Our target was an archaeal protein annotated as the polar-differentiation response regulator DivK. Its binding site lay mostly on helices and neighbouring loops, where hydrophobic side chains sat beside polar and acidic ones.

The target sequence was: MTQMYDNKEISENTKESMTRPKILVVEDNLLNMELVFDILKSLGFVVHGAINGEEAIKMVENEHYDLILMDIELPGKDGISAIRIIKSKPGYNDVPTIALTAFAMKGDREKFLAAGFDDYIAKPIDVPGFMKQMQKYKKS

The binder was a nanobody, numbered here sequentially rather than by an antibody scheme, and it started as: QLQLVESGGGLVQAGGSLRLSCTASGSTTQMGWFRQGPGKEREFVAVINVEDGSTYYVDSVKGRFTISRDNAKNTLYLQMNSLKSEDTAVYYCAATAADDTNRSYWGKGTRVTVSS

This is the structural model for those sequences.
Amino acid sequence: MTQMYDNKEISENTKESMTRPKILVVEDNLLNMELVFDILKSLGFVVHGAINGEEAIKMVENEHYDLILMDIELPGKDGISAIRIIKSKPGYNDVPTIALTAFAMKGDREKFLAAGFDDYIAKPIDVPGFMKQMQKYKKS
Amino acid sequence: QLQLVESGGGLVQAGGSLRLSCTASGSTTQMGWFRQGPGKEREFVAVINVEDGSTYYVDSVKGRFTISRDNAKNTLYLQMNSLKSEDTAVYYCAATAADDTNRSYWGKGTRVTVSS
């Protein structure tokens, strides 16, 4: 039993580790951060967090992320400025970036796209919609 | 500045039920419950979107806990059924204020102890 369980666990963990995209979530609202972490982990992502744009910039310098979810209303260096810096770094030009934002009016979408974001998620987070939206990023 | 006050914690036998309440002093867009067990980090329990009423739960409480809200009383509830010893924790109410979506606000917590 122990050996059979260990063998199965090792094989499954190896497969998951090799195929799990890594996401950087940048959010200073702890309720939103923990909710997003739980959802993304349940979908099979590896998830790291930063509480502001400056921390996010440092993290991408030290580790590669396959997707960035960025709150654009961060205090200090705003999310738009942070993502421009990040996307200028080697290996990040084509990394999908998703803006996390309070409900956007018509016209705000064009602003996010012009700033280099590929998509957006409105706050407060619609969990079923967010889960559906994130499914497309599970495939490499 | 949003104020959150929890109540309803207490001592309960395993298999029992408790209902937690959290009254908010102002308008919110999202509210939730978190908990911190002895010697553990705080963890997510449940959240409700105030606008559309949608809910989400951590897997360990699905089917046992129900989050709900009374809009008229500006009060969040957590109905906890089929309680287990691992549910022992301080339970915190948290919310995002309608006028400041970048900040979370937290209550001081209410203690739930589940005895076997």
């Amino acid at each position: 039993m122990t050996q059979m369980y260990d063998n199965k666990e090792i094989s499954e963990n190896t497969k998951e580790s090799m195929t799990r995209p890594k996401i950087l979530v940048v959010e200073d609202n702890l309720l939103n951060m923990e909710l997003v972490f739980d959802i993304l982990k349940s979908l099979g992502f590896v998830v790291h967090g930063a509480i502001n744009g400056e921390e996010a910039i440092k993290m991408v310098e030290n580790e590669h992320y396959d997707l960035i979810l960025m709150d654009i209303e961060l205090p200090g260096k705003d999310g738009i400025s942070a993502i421009r810096i990040i996307k200028s770094k080697p290996g990040y030009n084509d990394v999908p970036t998703i803006a996390l934002t309070a409900f956007a009016m018509k016209g705000d979408r064009e602003k996010f796209l012009a700033a280099g974001f590929d998509d957006y998620i409105a706050k407060p987070i619609d969990v079923p919609g967010f889960m559906k939206q994130m499914q497309k990023y599970k495939k490499s | 500045q949003l104020q959150l006050v929890e109540s309803g914690g207490g001592l309960v036998q395993a298999g029992g039920s408790l209902r937690l309440s959290c009254t908010a002093s102002g308008s919110t867009t999202q509210m939730g419950w978190f908990r911190q067990g002895p010697g553990k980090e705080r963890e997510f329990v449940a959240v409700i979107n105030v606008e559309d009423g949608s809910t989400y739960y951590v897997d360990s409480v699905k089917g046992r806990f129900t989050i709900s809200r009374d809009n008229a009383k500006n009060t969040l509830y957590l109905q906890m059924n089929s309680l287990k010893s691992e549910d022992t924790a301080v339970y915190y109410c948290a919310a995002t204020a309608a006028d400041d979506t970048n900040r979370s606000y937290w209550g001081k917590g209410t203690r739930v102890t589940v005895s076997s």

Every structure and binding outcome here was computed, and none was measured.

In the starting model, the binder's Phe34, Phe44, Val47 and Tyr56 lay along the target helix that carried Leu31, Leu35 and Asp38. Its third hypervariable loop reached the target's Asn29 and Glu73. Each trial changed the best design so far, which I'll call the parent sequence, and was compared with it.

The first trial was Thr29Met, at a binder threonine that only grazed the target's Pro124. Predicted affinity following this replacement turned out lower, and the parent sequence stayed. The variant could not be placed reliably on the target, and so faint an original contact offered little explanation.

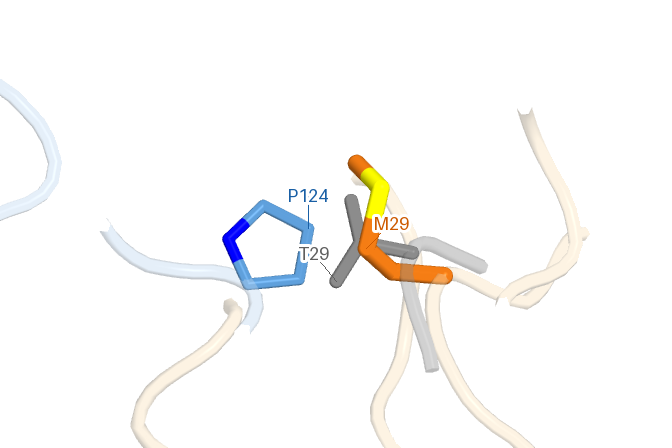
Thr29Met is shown beside the target's Pro124, with the old side chain in gray, the new one in orange and the target in blue. Throughout, dashed lines are the polar contacts of just the one model drawn; the text goes by what most predictions agree on, which may be fewer bonds.

The second trial combined Thr29Val + Tyr56Arg. While Thr29 skimmed Pro124, Tyr56 rested against the target's Leu35, Ile39 and Val127 and hydrogen-bonded to Asp38. The computed call for the pair was that binding was down, with no dependable pose. Putting a charge in place of a ring on that hydrophobic patch may have hurt, but neither replacement could be blamed alone.

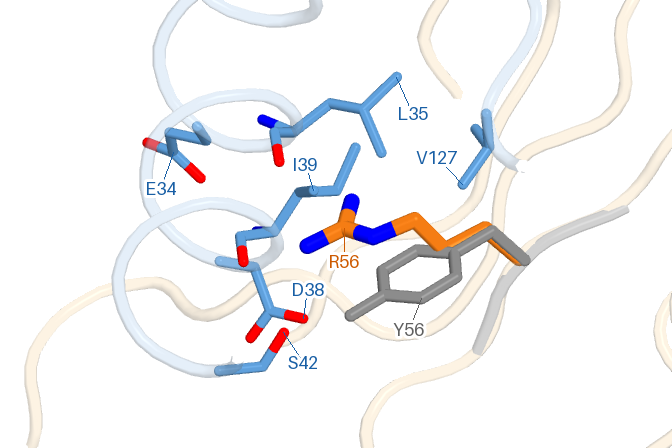
Tyr56Arg is laid onto the parent's pose near the target's Leu35, Asp38, Ile39 and Val127.

Next came Thr96Ile, where the threonine hydrogen-bonded to the target's Asn29. The predicted consequence was weakened binding. No trustworthy complex emerged, but isoleucine has no hydroxyl, so the loss of that bond was a plausible cause.

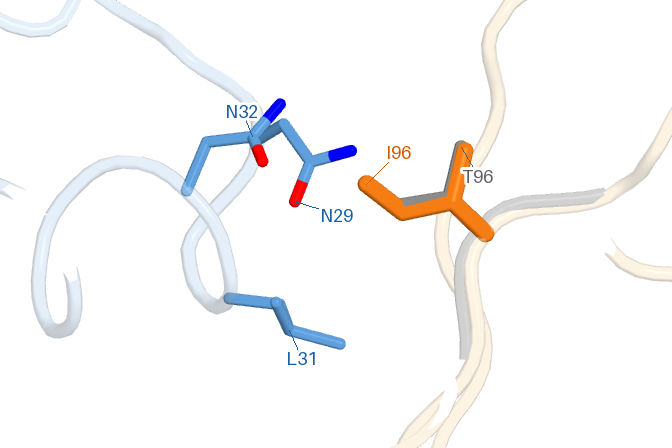
Thr96Ile is overlaid on the parent's pose beside the target's Asn29, Leu31 and Asn32.

The fourth trial was Thr96Val + Asn102Asp. Thr96 held its bond to Asn29, while Asn102 leaned on the target's Glu73 and hydrogen-bonded to that residue's backbone and to Lys123. With these replacements, the binder was expected to bind less readily, and its pose was uncertain, so the start remained the parent sequence. Valine lacked the hydroxyl, and aspartate brought negative charge toward an acidic region; either could have been responsible.

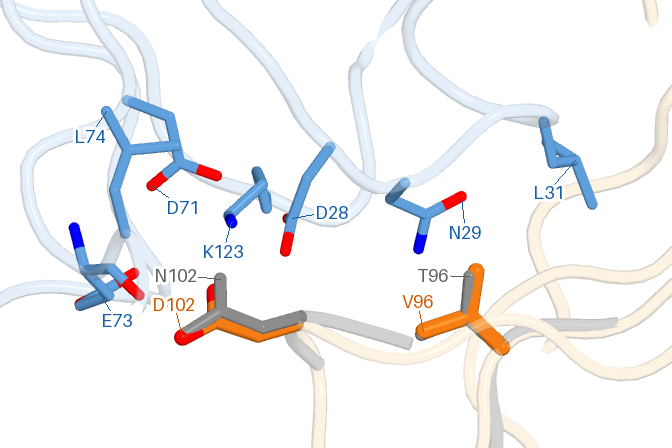
Thr96Val + Asn102Asp is laid onto the parent's pose among the target's Asp28, Asn29, Asp71, Glu73 and Lys123.

The fifth trial, Asn102His, changed that same partner of Glu73 and Lys123. Modelled affinity turned out higher, and this variant became the parent sequence. The histidine gave up the bond to Lys123, kept the one to the Glu73 backbone, formed one to the target's Asp28, and lay against Glu73, Leu74 and Pro75. Elsewhere, the binder's Tyr56 picked up the target's Met131. A ring able both to donate hydrogen bonds and to cover surface probably suited these acidic loops.

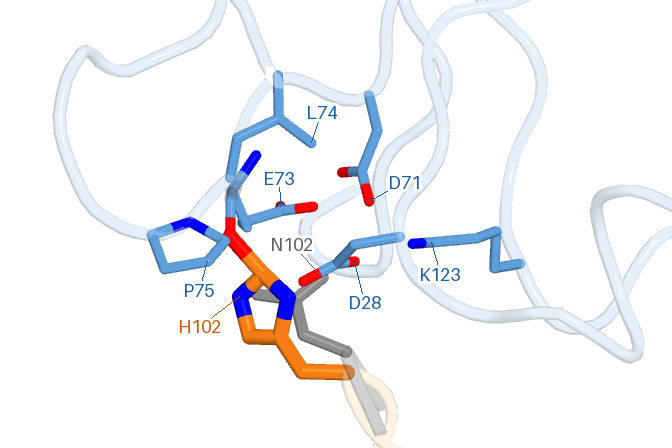
Asn102His is shown with the target's Asp28, Glu73, Leu74, Pro75 and Lys123.

The sixth trial was Thr29Arg, at a threonine now resting on the target's Pro124. The call was that predicted binding was sharply down. There was no reliable structure to inspect, though a long, charged side chain may have been hard to accommodate there.

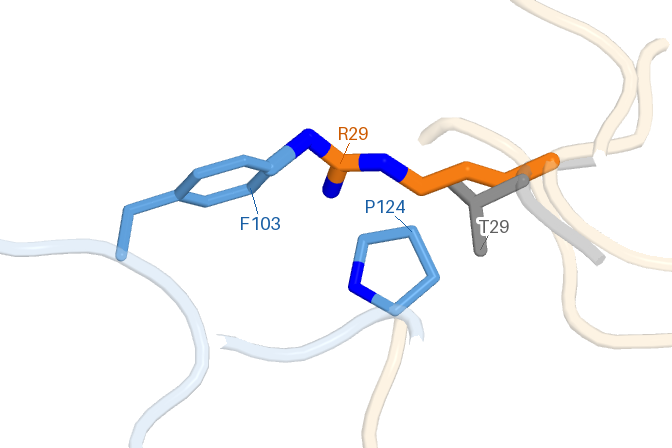
Thr29Arg is shown near the target's Phe103 and Pro124.

Thr29Tyr followed, at the same contact with Pro124. The computed consequence was greatly weakened binding, again without a settled pose. Methionine, arginine and tyrosine differ in chemistry but are all larger than threonine, which suggested that size mattered, perhaps for the shape of the binder's own loop.

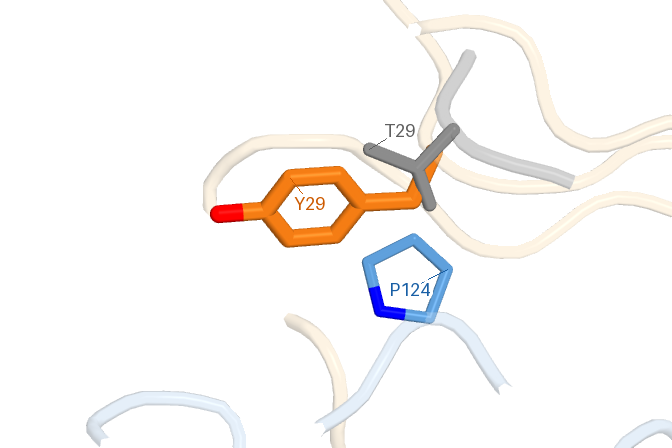
Thr29Tyr is shown beside the target's Pro124.

The eighth trial paired Asn49Arg + Tyr56Arg. Asn49 only brushed the target's Pro124 and Ile125, whereas Tyr56 covered Leu35, Ile39, Val127 and Met131 and bonded to Asp38. Carrying both arginines, the binder was predicted to bind far less readily and could not be positioned with confidence. Charged groups probably suited this largely nonpolar surface poorly, although their separate effects were unresolved.

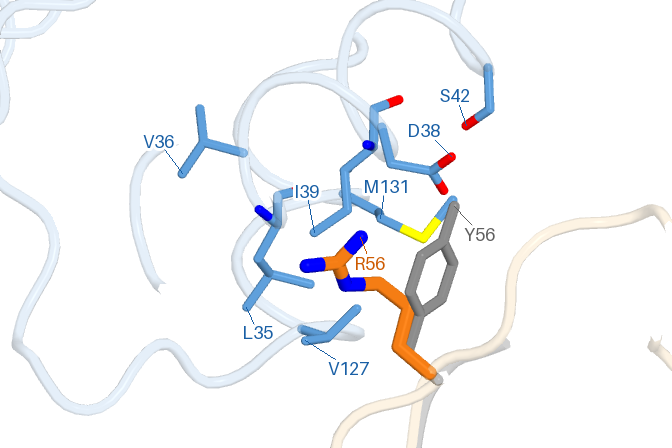
Tyr56Arg is overlaid on the parent's pose with the target's Leu35, Asp38, Ile39, Val127 and Met131.

The ninth trial was Asn49Phe, at that same light contact with Pro124 and Ile125. Predicted affinity following the replacement came out higher, and it joined His102 in the parent sequence. The ring settled against the target's Pro124 and Val127. The binder's Gln30 gained a hydrogen bond to the target's Asn32 while leaving Pro124, and Tyr56 lost touch with Met131. The likely benefit was fuller coverage of a hydrophobic patch that asparagine had scarcely reached.

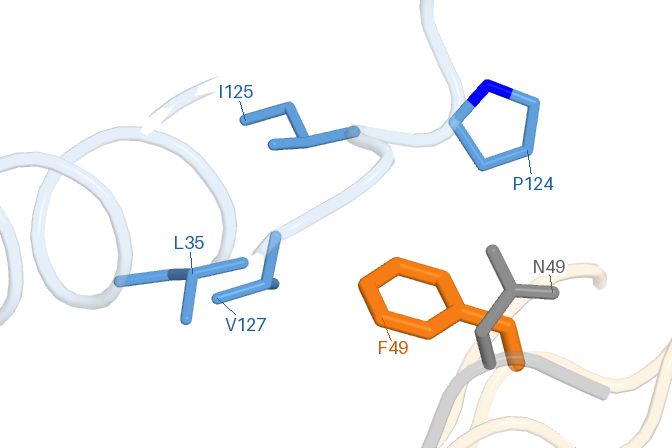
Asn49Phe is shown among the target's Leu35, Pro124, Ile125 and Val127.

Then came Gln30Tyr, where the glutamine lay on the target's Leu31 and bonded to Asn32. Here the computed call was that binding was steeply down. The model gave no convincing arrangement, but a rigid, bulky ring probably could not reproduce the hydrogen bond of the flexible amide.

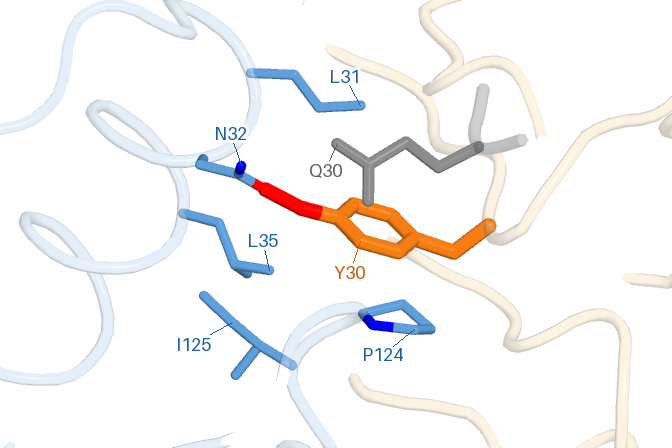
Gln30Tyr is shown with the target's Leu31, Asn32, Leu35 and Pro124.

The eleventh trial, Ser104Asp, changed a serine that sat against the target's Leu31. The expected consequence was much weaker binding, and the new contacts could not be established. A carboxylate may have been costly beside a leucine and near the target's Asp28.

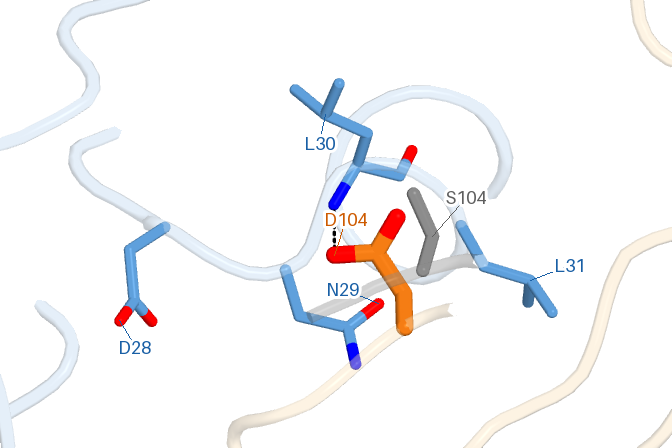
Ser104Asp is shown beside the target's Asp28, Asn29, Leu30 and Leu31.

The twelfth trial was Arg103Lys + Ser104Thr. The arginine made glancing contact with the target's Asn29, and the serine met Leu31. So modified, the binder was predicted to bind more readily, and both replacements entered the parent sequence. Lys103 still only grazed Asn29, Thr104 hydrogen-bonded to the backbone of the target's Leu30, and the binder's Phe44 gained contact with the target's Glu34. The new hydrogen bond was a possible explanation, but neither replacement was tested alone, so the credit belonged to the pair.

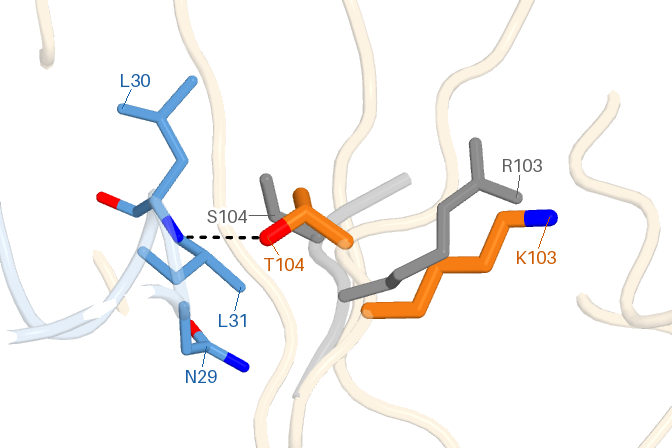
Arg103Lys + Ser104Thr is shown with the target's Asn29, Leu30 and Leu31.

The thirteenth trial was Tyr56Ala. In this parent sequence, the tyrosine lay across the target's Leu35, Asp38, Ile39 and Val127, still hydrogen-bonded to Asp38. Computed affinity turned out far lower, with no credible pose. A methyl group presumably could supply neither the ring's coverage nor its polar bond.

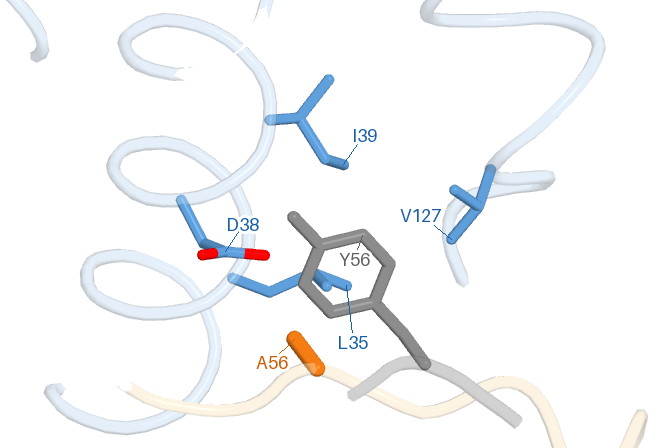
Tyr56Ala is shown against the target's Leu35, Asp38, Ile39 and Val127.

Tyr56Phe came next, keeping the ring that met those residues and removing the hydroxyl that bonded to Asp38. The call for this replacement was that modelled binding was far down. Although the variant's placement was unresolved, the result suggested that the hydroxyl itself mattered and that a ring alone was insufficient.

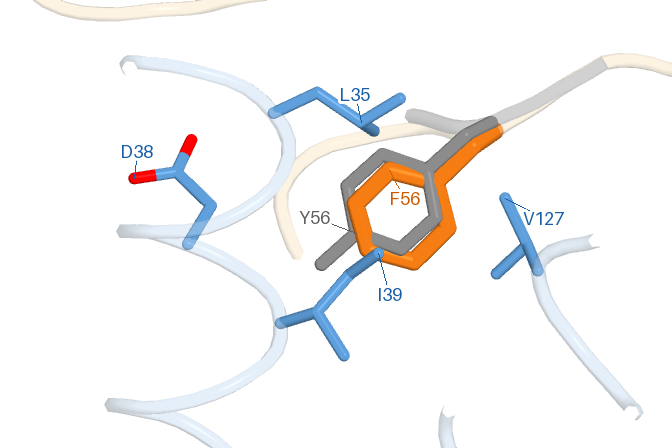
Tyr56Phe is shown with the target's Leu35, Asp38, Ile39 and Val127.

The fifteenth trial was Phe49Tyr, at a ring that by now touched the target's Leu35, Pro124, Ile125 and Val127. The predicted consequence was weakened binding, so phenylalanine stayed. Tyrosine kept Leu35 and Pro124 but lost Ile125 and Val127, while the binder's His102 gained contact with the target's Leu74. The added hydroxyl probably fitted poorly in these nonpolar surroundings and shifted the ring.

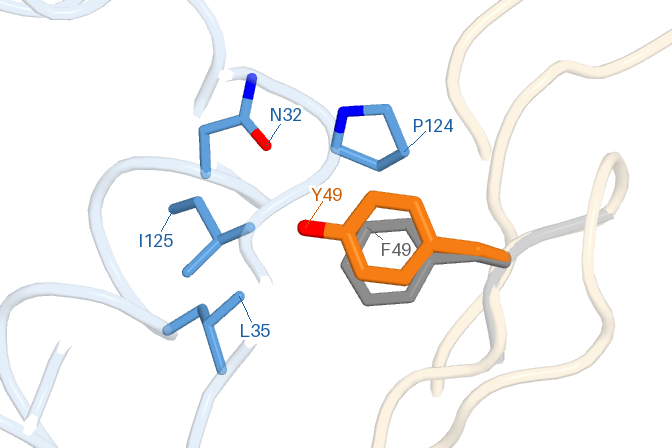
Phe49Tyr is shown with the parent binder laid onto the new pose, near the target's Asn32, Leu35, Pro124 and Ile125.

The best variant in the series therefore came from the twelfth trial and carried Asn49Phe + Asn102His + Arg103Lys + Ser104Thr. Its predicted binding was far better than that of the start, although its interface was modelled with only moderate confidence.

Its sequence was: QLQLVESGGGLVQAGGSLRLSCTASGSTTQMGWFRQGPGKEREFVAVIFVEDGSTYYVDSVKGRFTISRDNAKNTLYLQMNSLKSEDTAVYYCAATAADDTHKTYWGKGTRVTVSS

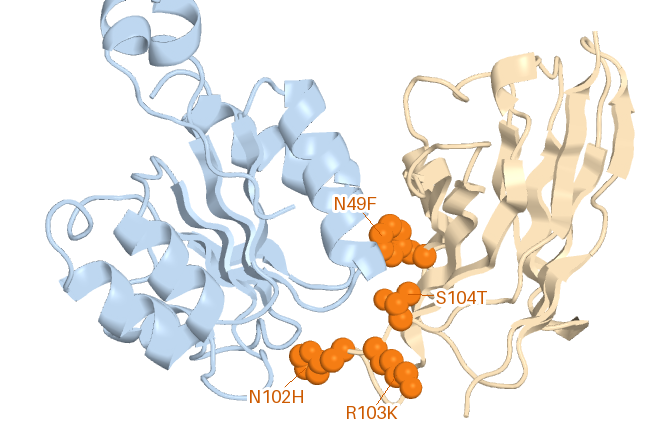
The whole final complex is shown with the target in pale blue, the binder in pale orange and the side chains that differ from the start as orange spheres.

So what did this target want from a binder? On the hydrophobic surface around its Leu35, Pro124 and Val127, the predictions favored aromatic rings: phenylalanine at binder position 49, and tyrosine at 56, where the hydroxyl could reach Asp38. The binder's Phe34, Phe44, Val47, Val58 and Trp106 also lined the target helix, though they were never varied.

At the polar part of the site, the predictions favored well-placed hydrogen bonds, from the binder's Gln30 to the target's Asn32, from Thr96 to Asn29, and from His102 to Asp28 and the Glu73 backbone. Thr104, bonded to the Leu30 backbone, was favored together with Lys103. The replacements to avoid, by these predictions, were larger side chains at binder position 29, tyrosine at 30 or 49, aspartate at 104, and those that removed the hydroxyl at 56 or 96.